Mutating a nanobody against a DUF6794 protein

The target is a DUF6794 domain-containing protein from a Methylobacteriaceae bacterium, and the sequence used may be just one domain of it. The site is a mostly helical surface with a few loop residues.

Target sequence: MMESEARFEIEELVEKLTPEDRKLLRDMSESELIQLHLGYGMWLRNQFRRGELPHLFKSCSARIRSEDRSFDAISTVAIREIWLHIRAAR

Starting nanobody (VHH): QVQLQESGGGLVQAGGSLRLSCAASGNDLSGNLMGWYRQAPGKEREFVAAIDNGGDTEYADSVKGRFTISRDNAKNTVYLQMNSLKPEDTAVYYCASIIILYWGQGTQVTVSS

Computed backbone of the complex, before any changes:
Amino acid sequence: MMESEARFEIEELVEKLTPEDRKLLRDMSESELIQLHLGYGMWLRNQFRRGELPHLFKSCSARIRSEDRSFDAISTVAIREIWLHIRAAR
Amino acid sequence: QVQLQESGGGLVQAGGSLRLSCAASGNDLSGNLMGWYRQAPGKEREFVAAIDNGGDTEYADSVKGRFTISRDNAKNTVYLQMNSLKPEDTAVYYCASIIILYWGQGTQVTVSS
Repeated sequence: MMESEARFEIEELVEKLTPEDRKLLRDMSESELIQLHLGYGMWLRNQFRRGELPHLFKSCSARIRSEDRSFDAISTVAIREIWLHIRAAR
Repeated sequence: QVQLQESGGGLVQAGGSLRLSCAASGNDLSGNLMGWYRQAPGKEREFVAAIDNGGDTEYADSVKGRFTISRDNAKNTVYLQMNSLKPEDTAVYYCASIIILYWGQGTQVTVSS
């Protein structure tokens, strides 16, 4: 369950996607999300490094239970949360 | 399926300019979030620039003010104008359709001092 500020940041990200991009994400299985690591994931990691999505960054960082607090790990959580949001929205 | 083909790379003196092109075929990418990435030998791939469906742009701090991303949706092409080039800009540059996960083959840019 995302904090409300982080959820608003996800909503803003989704609003900038085309309907076609939203459909592609919605139709992906969880196991396919790794395919986003070098594209969308890299773009998200840049946003995090620049401080552009501070609440999403903080929320996803808090969800990692392992020692790995790298931007790779954080963006993997963020991608999954964005994907879940798109699927929940219908 | 989409194919991306980069062009415009080459050897240039420091302070010079190059214009990279990324032509897409297979599908219309006019609405997609498109971007340029680069990877120098021994370094991780890094984000350079992105352009969204509304034409809004974003740049890595290291290139802001020197590089300009643009698109021509009629030609299904994205451009990267690179000015005031530095040796540290030397890398293979990749074009990407960021969400759909299509990558180009890369084009080499080498900036000599």

All structures and binding changes here are predictions, not measurements. Numbering runs sequentially along each chain rather than by an antibody scheme, and residues are the nanobody's unless marked as the target's. Each round mutates the current lead, initially the starting nanobody, which cannot be placed reliably on the target.

1. Once L33I+I99R is made, in CDR1 and CDR3, the predicted interaction is undermined. Neither this variant nor the start has a dependable binding mode, so contacts cannot explain the loss. Both mutations are dropped.

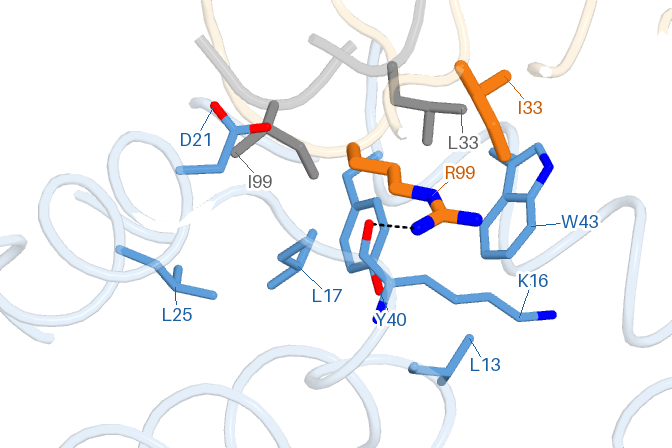
L33I+I99R near target L17, D21, Y40 and W43, with old side chains gray, new ones orange and target residues blue. Throughout, dashed lines are the polar contacts of just the one model drawn; the text goes by what most predictions agree on, which may be fewer bonds.

2. With G31R+E58Q, the binder is predicted to outperform the current lead. A credible complex emerges: Q58 in CDR2 hydrogen-bonds to target W43, N46 and Q47 and rests against target R50, while R31 in CDR1 only grazes target T18. The neutral amide may suit this patch because it both donates and accepts hydrogen bonds, but either mutation could be responsible. Both carry forward.

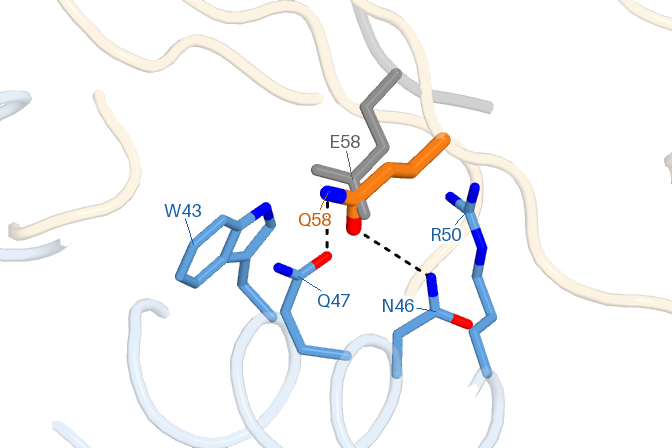
E58Q with target W43, N46, Q47 and R50.

3. The I98V+I99G variant is compared with the current lead, and its computed binding is worse. In the lead, I98 lies against target G39, Y40 and W43, and I99 against target L17, D21, L25 and Y40. Trimming both probably leaves this largely hydrophobic surface poorly covered. The placement becomes uncertain, and the lead stands.

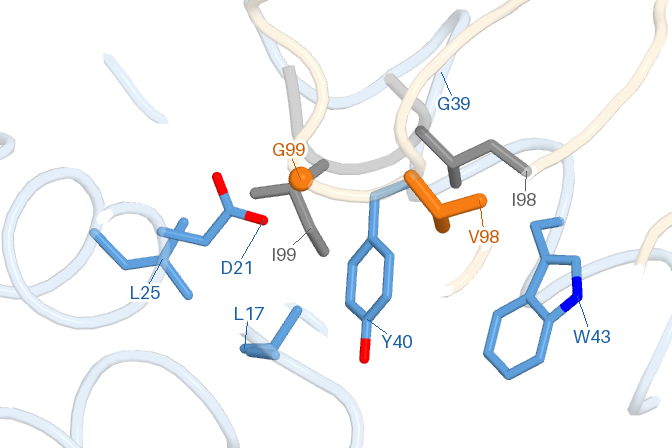
I98V+I99G with target L17, D21, L25, G39, Y40 and W43.

4. Variant N27V+R31E+Y59H+I99L gives a predicted loss in affinity. N27 has no lasting contact in the lead, and R31 and Y59 only skim the target. I99 is well engaged, so leucine's different branching might matter, but four changes and no reliable complex leave the cause open. None is kept.

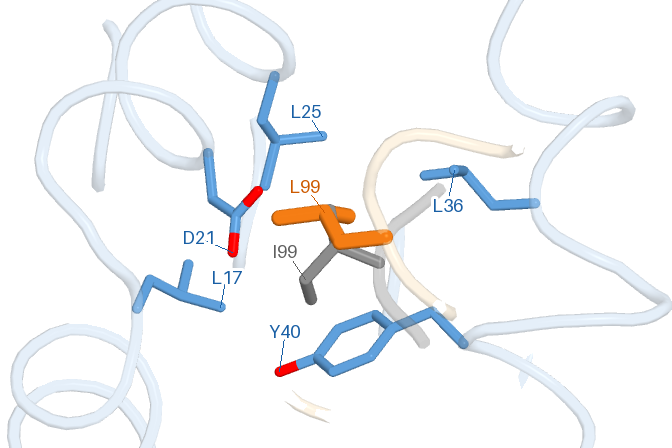
I99L with target L17, D21, L25, L36 and Y40.

5. Once L33F+Q58S+I98V+I99F is made, the modelled interaction is strengthened. F33 takes over the contact with target W43, and F99 brings a larger, aromatic surface to target L17, D21, L25 and Y40. V98 retains the backbone-to-backbone hydrogen bond with target Y40, while S58 keeps only the hydrogen bond to target W43. Elsewhere, D56 gains a salt bridge with target K16. Fuller hydrophobic packing is a plausible reason, though no mutation is isolated. All four join the lead.

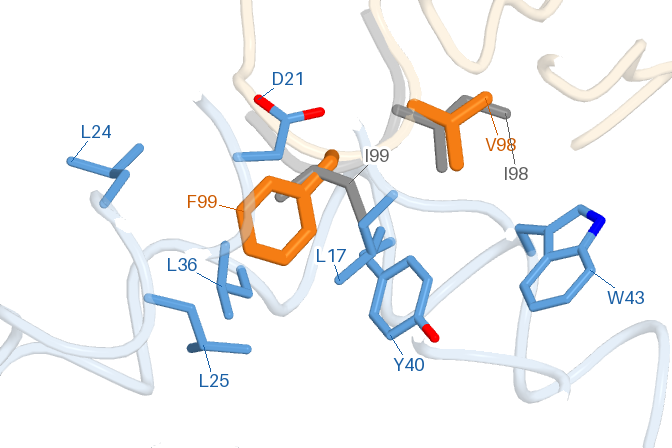
I98V+I99F with target L17, D21, L25, Y40 and W43.

6. With R31Y+V98T, the binder is expected to underperform the current lead by a wide margin. R31 only brushes target T18 and E20 in the lead, whereas V98 sits against target Y40. Threonine may put an unwelcome hydroxyl into that nonpolar contact, but R31Y could contribute too. No convincing complex remains, and the pair is discarded.

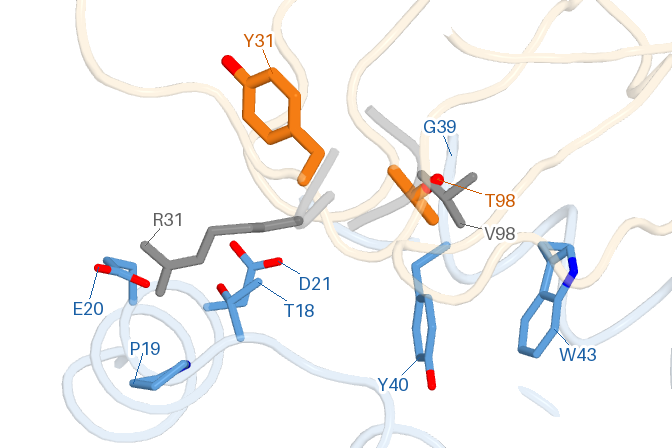
R31Y+V98T with target T18, E20, G39, Y40 and W43.

7. The A50L variant, in CDR2, is set against the current lead and is predicted to bind worse. Alanine scarcely reaches target W43, while leucine presses on target G39 and W43, and the nanobody shifts. Y37 and D52 gain contacts, but framework Y37 loses its packing with target M42, as does F47 with target W43 and N46. The extra bulk seems to unseat the framework, so alanine stays.

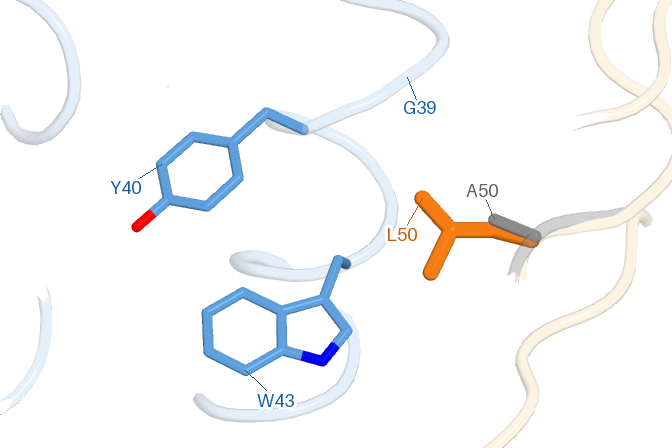
A50L with target G39, Y40 and W43, the old binder overlaid on the new pose.

8. Variant N32H, in CDR1, shows a loss in computed affinity. Asparagine has no persistent target contact, and histidine only just reaches target T18 and D21. These contacts do not explain the loss. N32 stays.

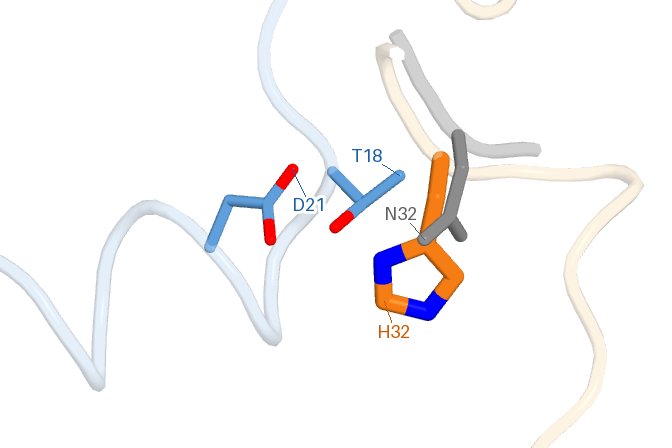
N32H with target T18 and D21.

9. Once F33M+V98F is made, the predicted interaction is weakened. M33 still meets target W43, and F98 lies against target Y40 and W43, but the backbone hydrogen bond to target Y40 is gone. The larger ring may hold the backbones apart, or flexible methionine may match the tryptophan less well. Neither is kept.

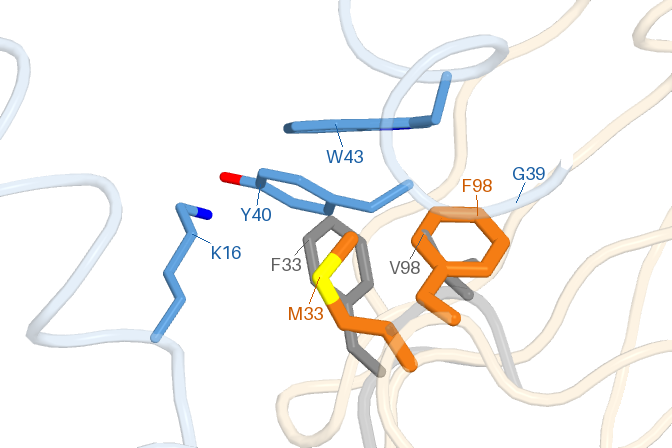
F33M+V98F with target K16, G39, Y40 and W43.

10. With N53I in CDR2, the binder is predicted to outperform the current lead. A glancing contact with target K16 becomes proper packing. Lysine has a long hydrocarbon stem below its charge, which probably suits isoleucine better than asparagine. I53 carries forward.

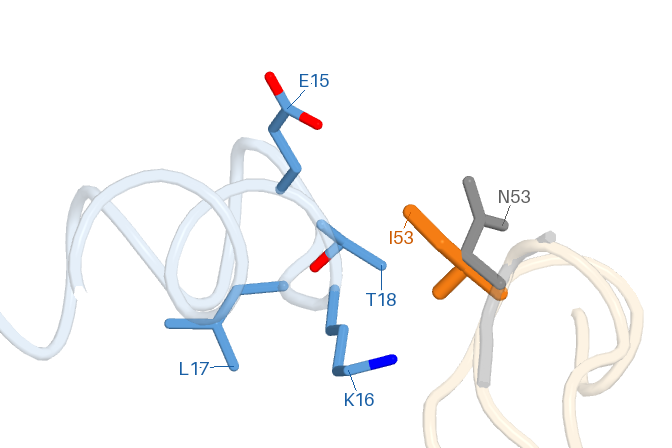
N53I with target E15, K16, L17 and T18.

11. The Y59W variant, also in CDR2, is compared with the current lead, and its modelled binding is about equivalent. The hydrogen bond to target N46 uses the backbone and survives the swap. Tryptophan gains packing against target R50 while K64 loses it, perhaps an even trade. Y59 stays.

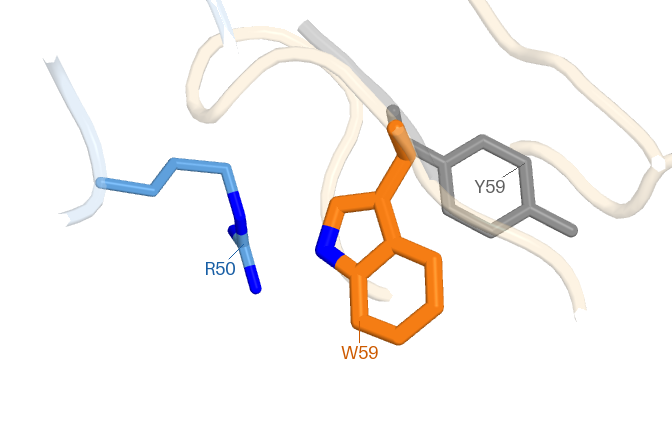
Y59W with target R50.

12. Variant S58I gives a large predicted loss in affinity. Serine hydrogen-bonds to target W43, which isoleucine's side chain cannot do, and the nanobody no longer docks convincingly. Since glutamine also makes that bond, the position seems to need a polar partner more than one exact size. S58 stays.

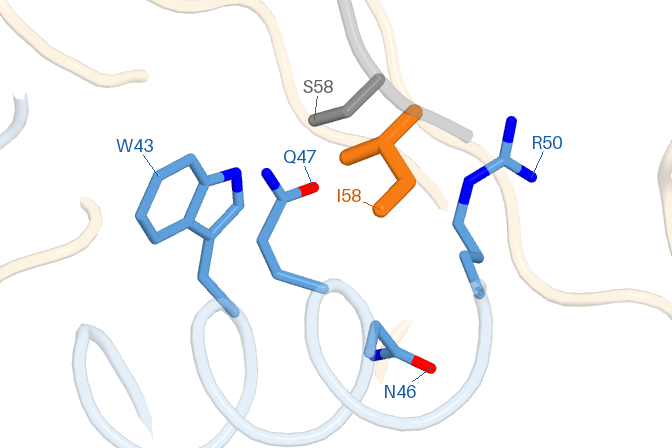
S58I with target W43, N46, Q47 and R50.

13. Once G54L is made in CDR2, the computed interaction is strengthened. Glycine has no steady contact and leucine merely brushes target E15, but neighbouring I53 now also lies against target L17 and T18. The benefit may therefore be indirect, through a better-seated loop. L54 joins the lead.

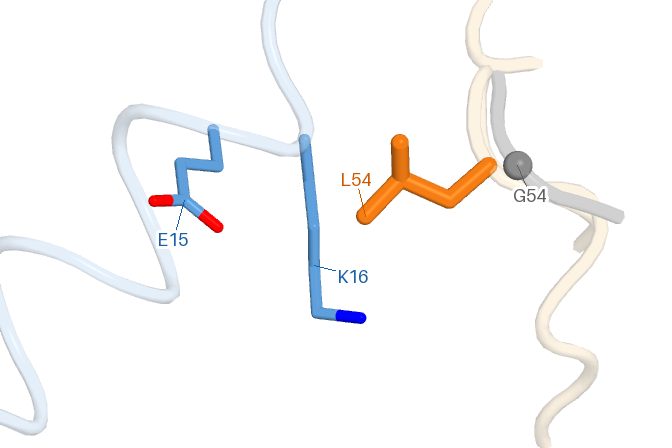
G54L with target E15 and K16.

14. With F99R, the binder is predicted to fall far short of the current lead. Phenylalanine nestles among target L17, D21, L25, L36 and Y40, and with arginine no trustworthy complex is found. Despite the nearby aspartate, burying a charge among these leucines is probably too costly. F99 stays.

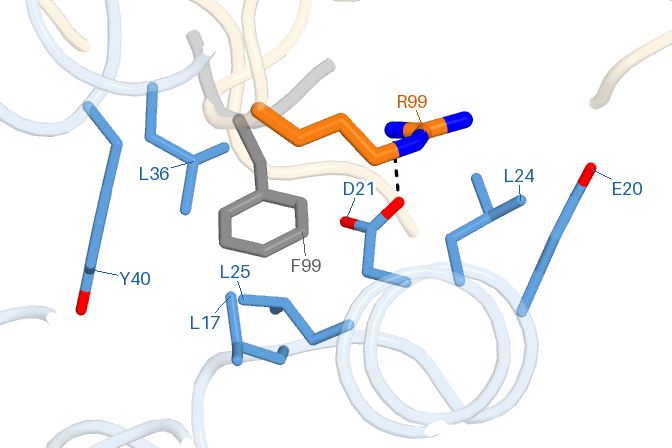
F99R with target L17, D21, L25, L36 and Y40.

15. The D56S+S58D+V98A+F99L variant is set against the current lead, and its predicted binding is far worse. It removes the acid that pairs position 56 with target K16, puts a charge on the partner of target W43, and shrinks two side chains around target Y40. Any of these could matter, and the placement is too uncertain to say which. All are dropped.

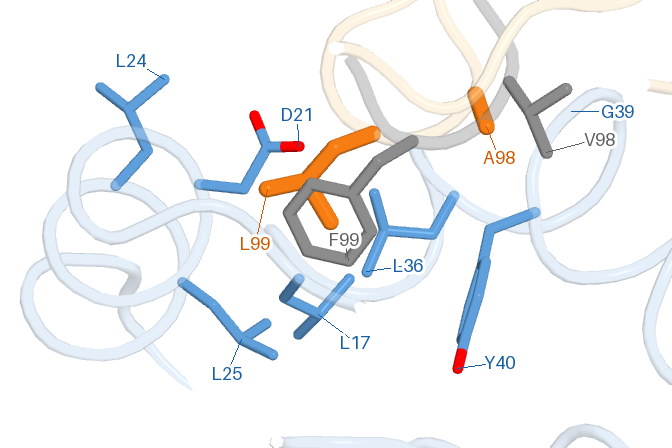
V98A+F99L with target L17, D21, L25, L36, G39 and Y40.

16. Variant D52P+S58T shows a large loss in expected affinity. In the lead, D52 rests on target K16 and forms a salt bridge with it. Proline removes that charge and may distort CDR2, while threonine keeps a hydroxyl at 58 but adds a methyl near target W43. The binding mode becomes unclear, the effects cannot be separated, and neither is kept.

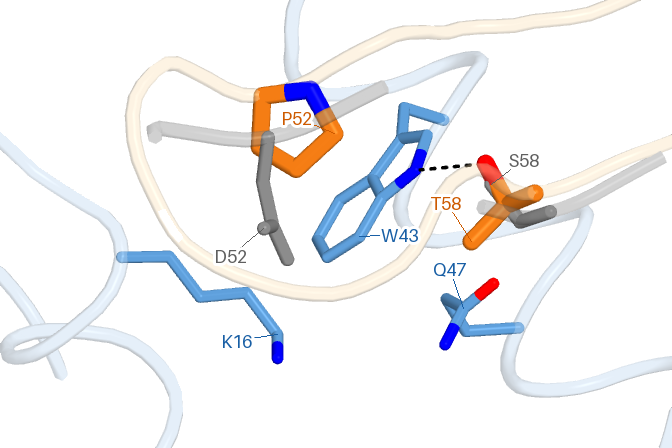
D52P+S58T with target K16, W43 and Q47.

17. Once L54H+S58P+Y59D+V98I is made, the predicted interaction is severely undermined. H54 hydrogen-bonds to the backbone of target E15, D59 forms a salt bridge with target R50, and I98 keeps valine's contacts. However, P58 meets target W43 without a hydrogen bond, and I53 loses target L17. Those losses may outweigh the new polar contacts. The lead stands.

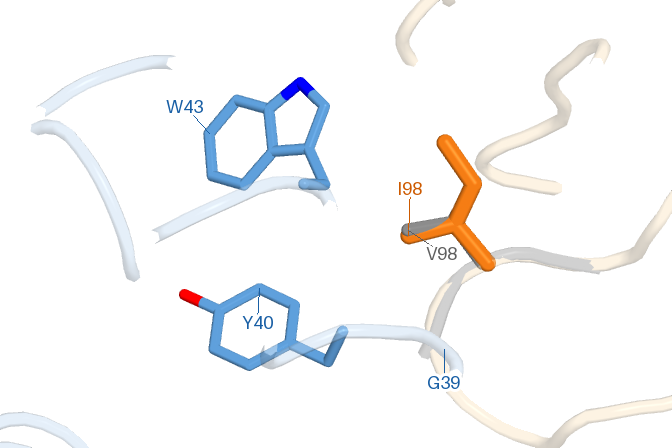
V98I with target G39, Y40 and W43.

18. With V98Y, the binder is predicted to underperform the current lead by far. Close packing against target Y40 and W43 fades to light contact, and the backbone hydrogen bond disappears. F33 also loses target Y40, and I53 loses target L17. Tyrosine appears too bulky to let the interface close, so V98 stays.

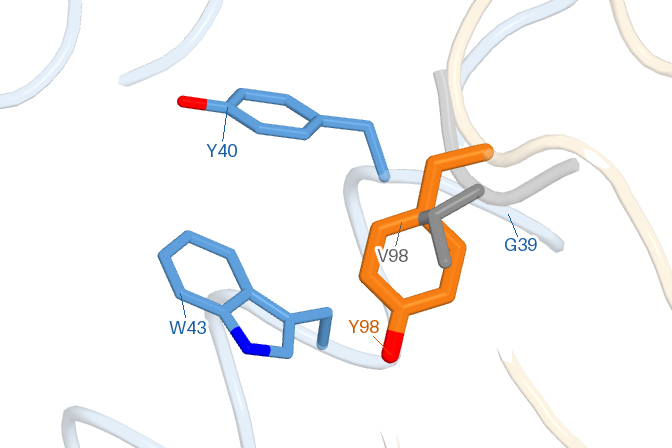
V98Y with target G39, Y40 and W43.

The best design is the lead from round 13, G31R+L33F+N53I+G54L+E58S+I98V+I99F relative to the start. It has a confidently modelled interface and is predicted to bind far better than the starting nanobody.

Final sequence: QVQLQESGGGLVQAGGSLRLSCAASGNDLSRNFMGWYRQAPGKEREFVAAIDILGDTSYADSVKGRFTISRDNAKNTVYLQMNSLKPEDTAVYYCASVFILYWGQGTQVTVSS

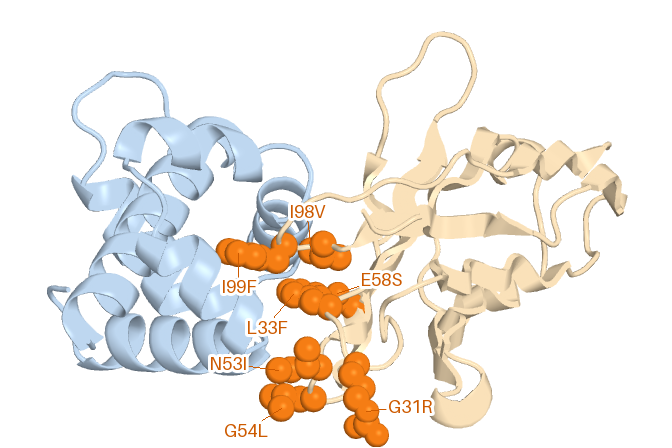
The whole final complex, with the target pale blue, the nanobody pale orange and side chains that differ from the start as orange spheres.

Against this target, the predictions favor a hydrophobic CDR3. Aromatic F99 fills the patch around target L17, L25, L36 and Y40, and a compact aliphatic residue at 98 allows the backbone hydrogen bond to target Y40. I100 and L101 add contacts with target L24 and G39, respectively.

Around target W43, they favor F33, a neutral hydrogen-bonding side chain such as serine at 58, and a small residue at 50 that leaves framework Y37 and F47 seated on target M42. Target K16 is best met by acids at 52 and 56 and hydrophobic I53, supported by L54. The backbone of Y59 bonds to target N46, and D61 pairs with target R50.

The predictions disfavor arginine at 99, aromatic rings at 98, leucine's bulk at 50, histidine at 32 and nonpolar residues at 58. They also argue against adding contacts at the expense of the hydrogen bonds to target Y40 and W43.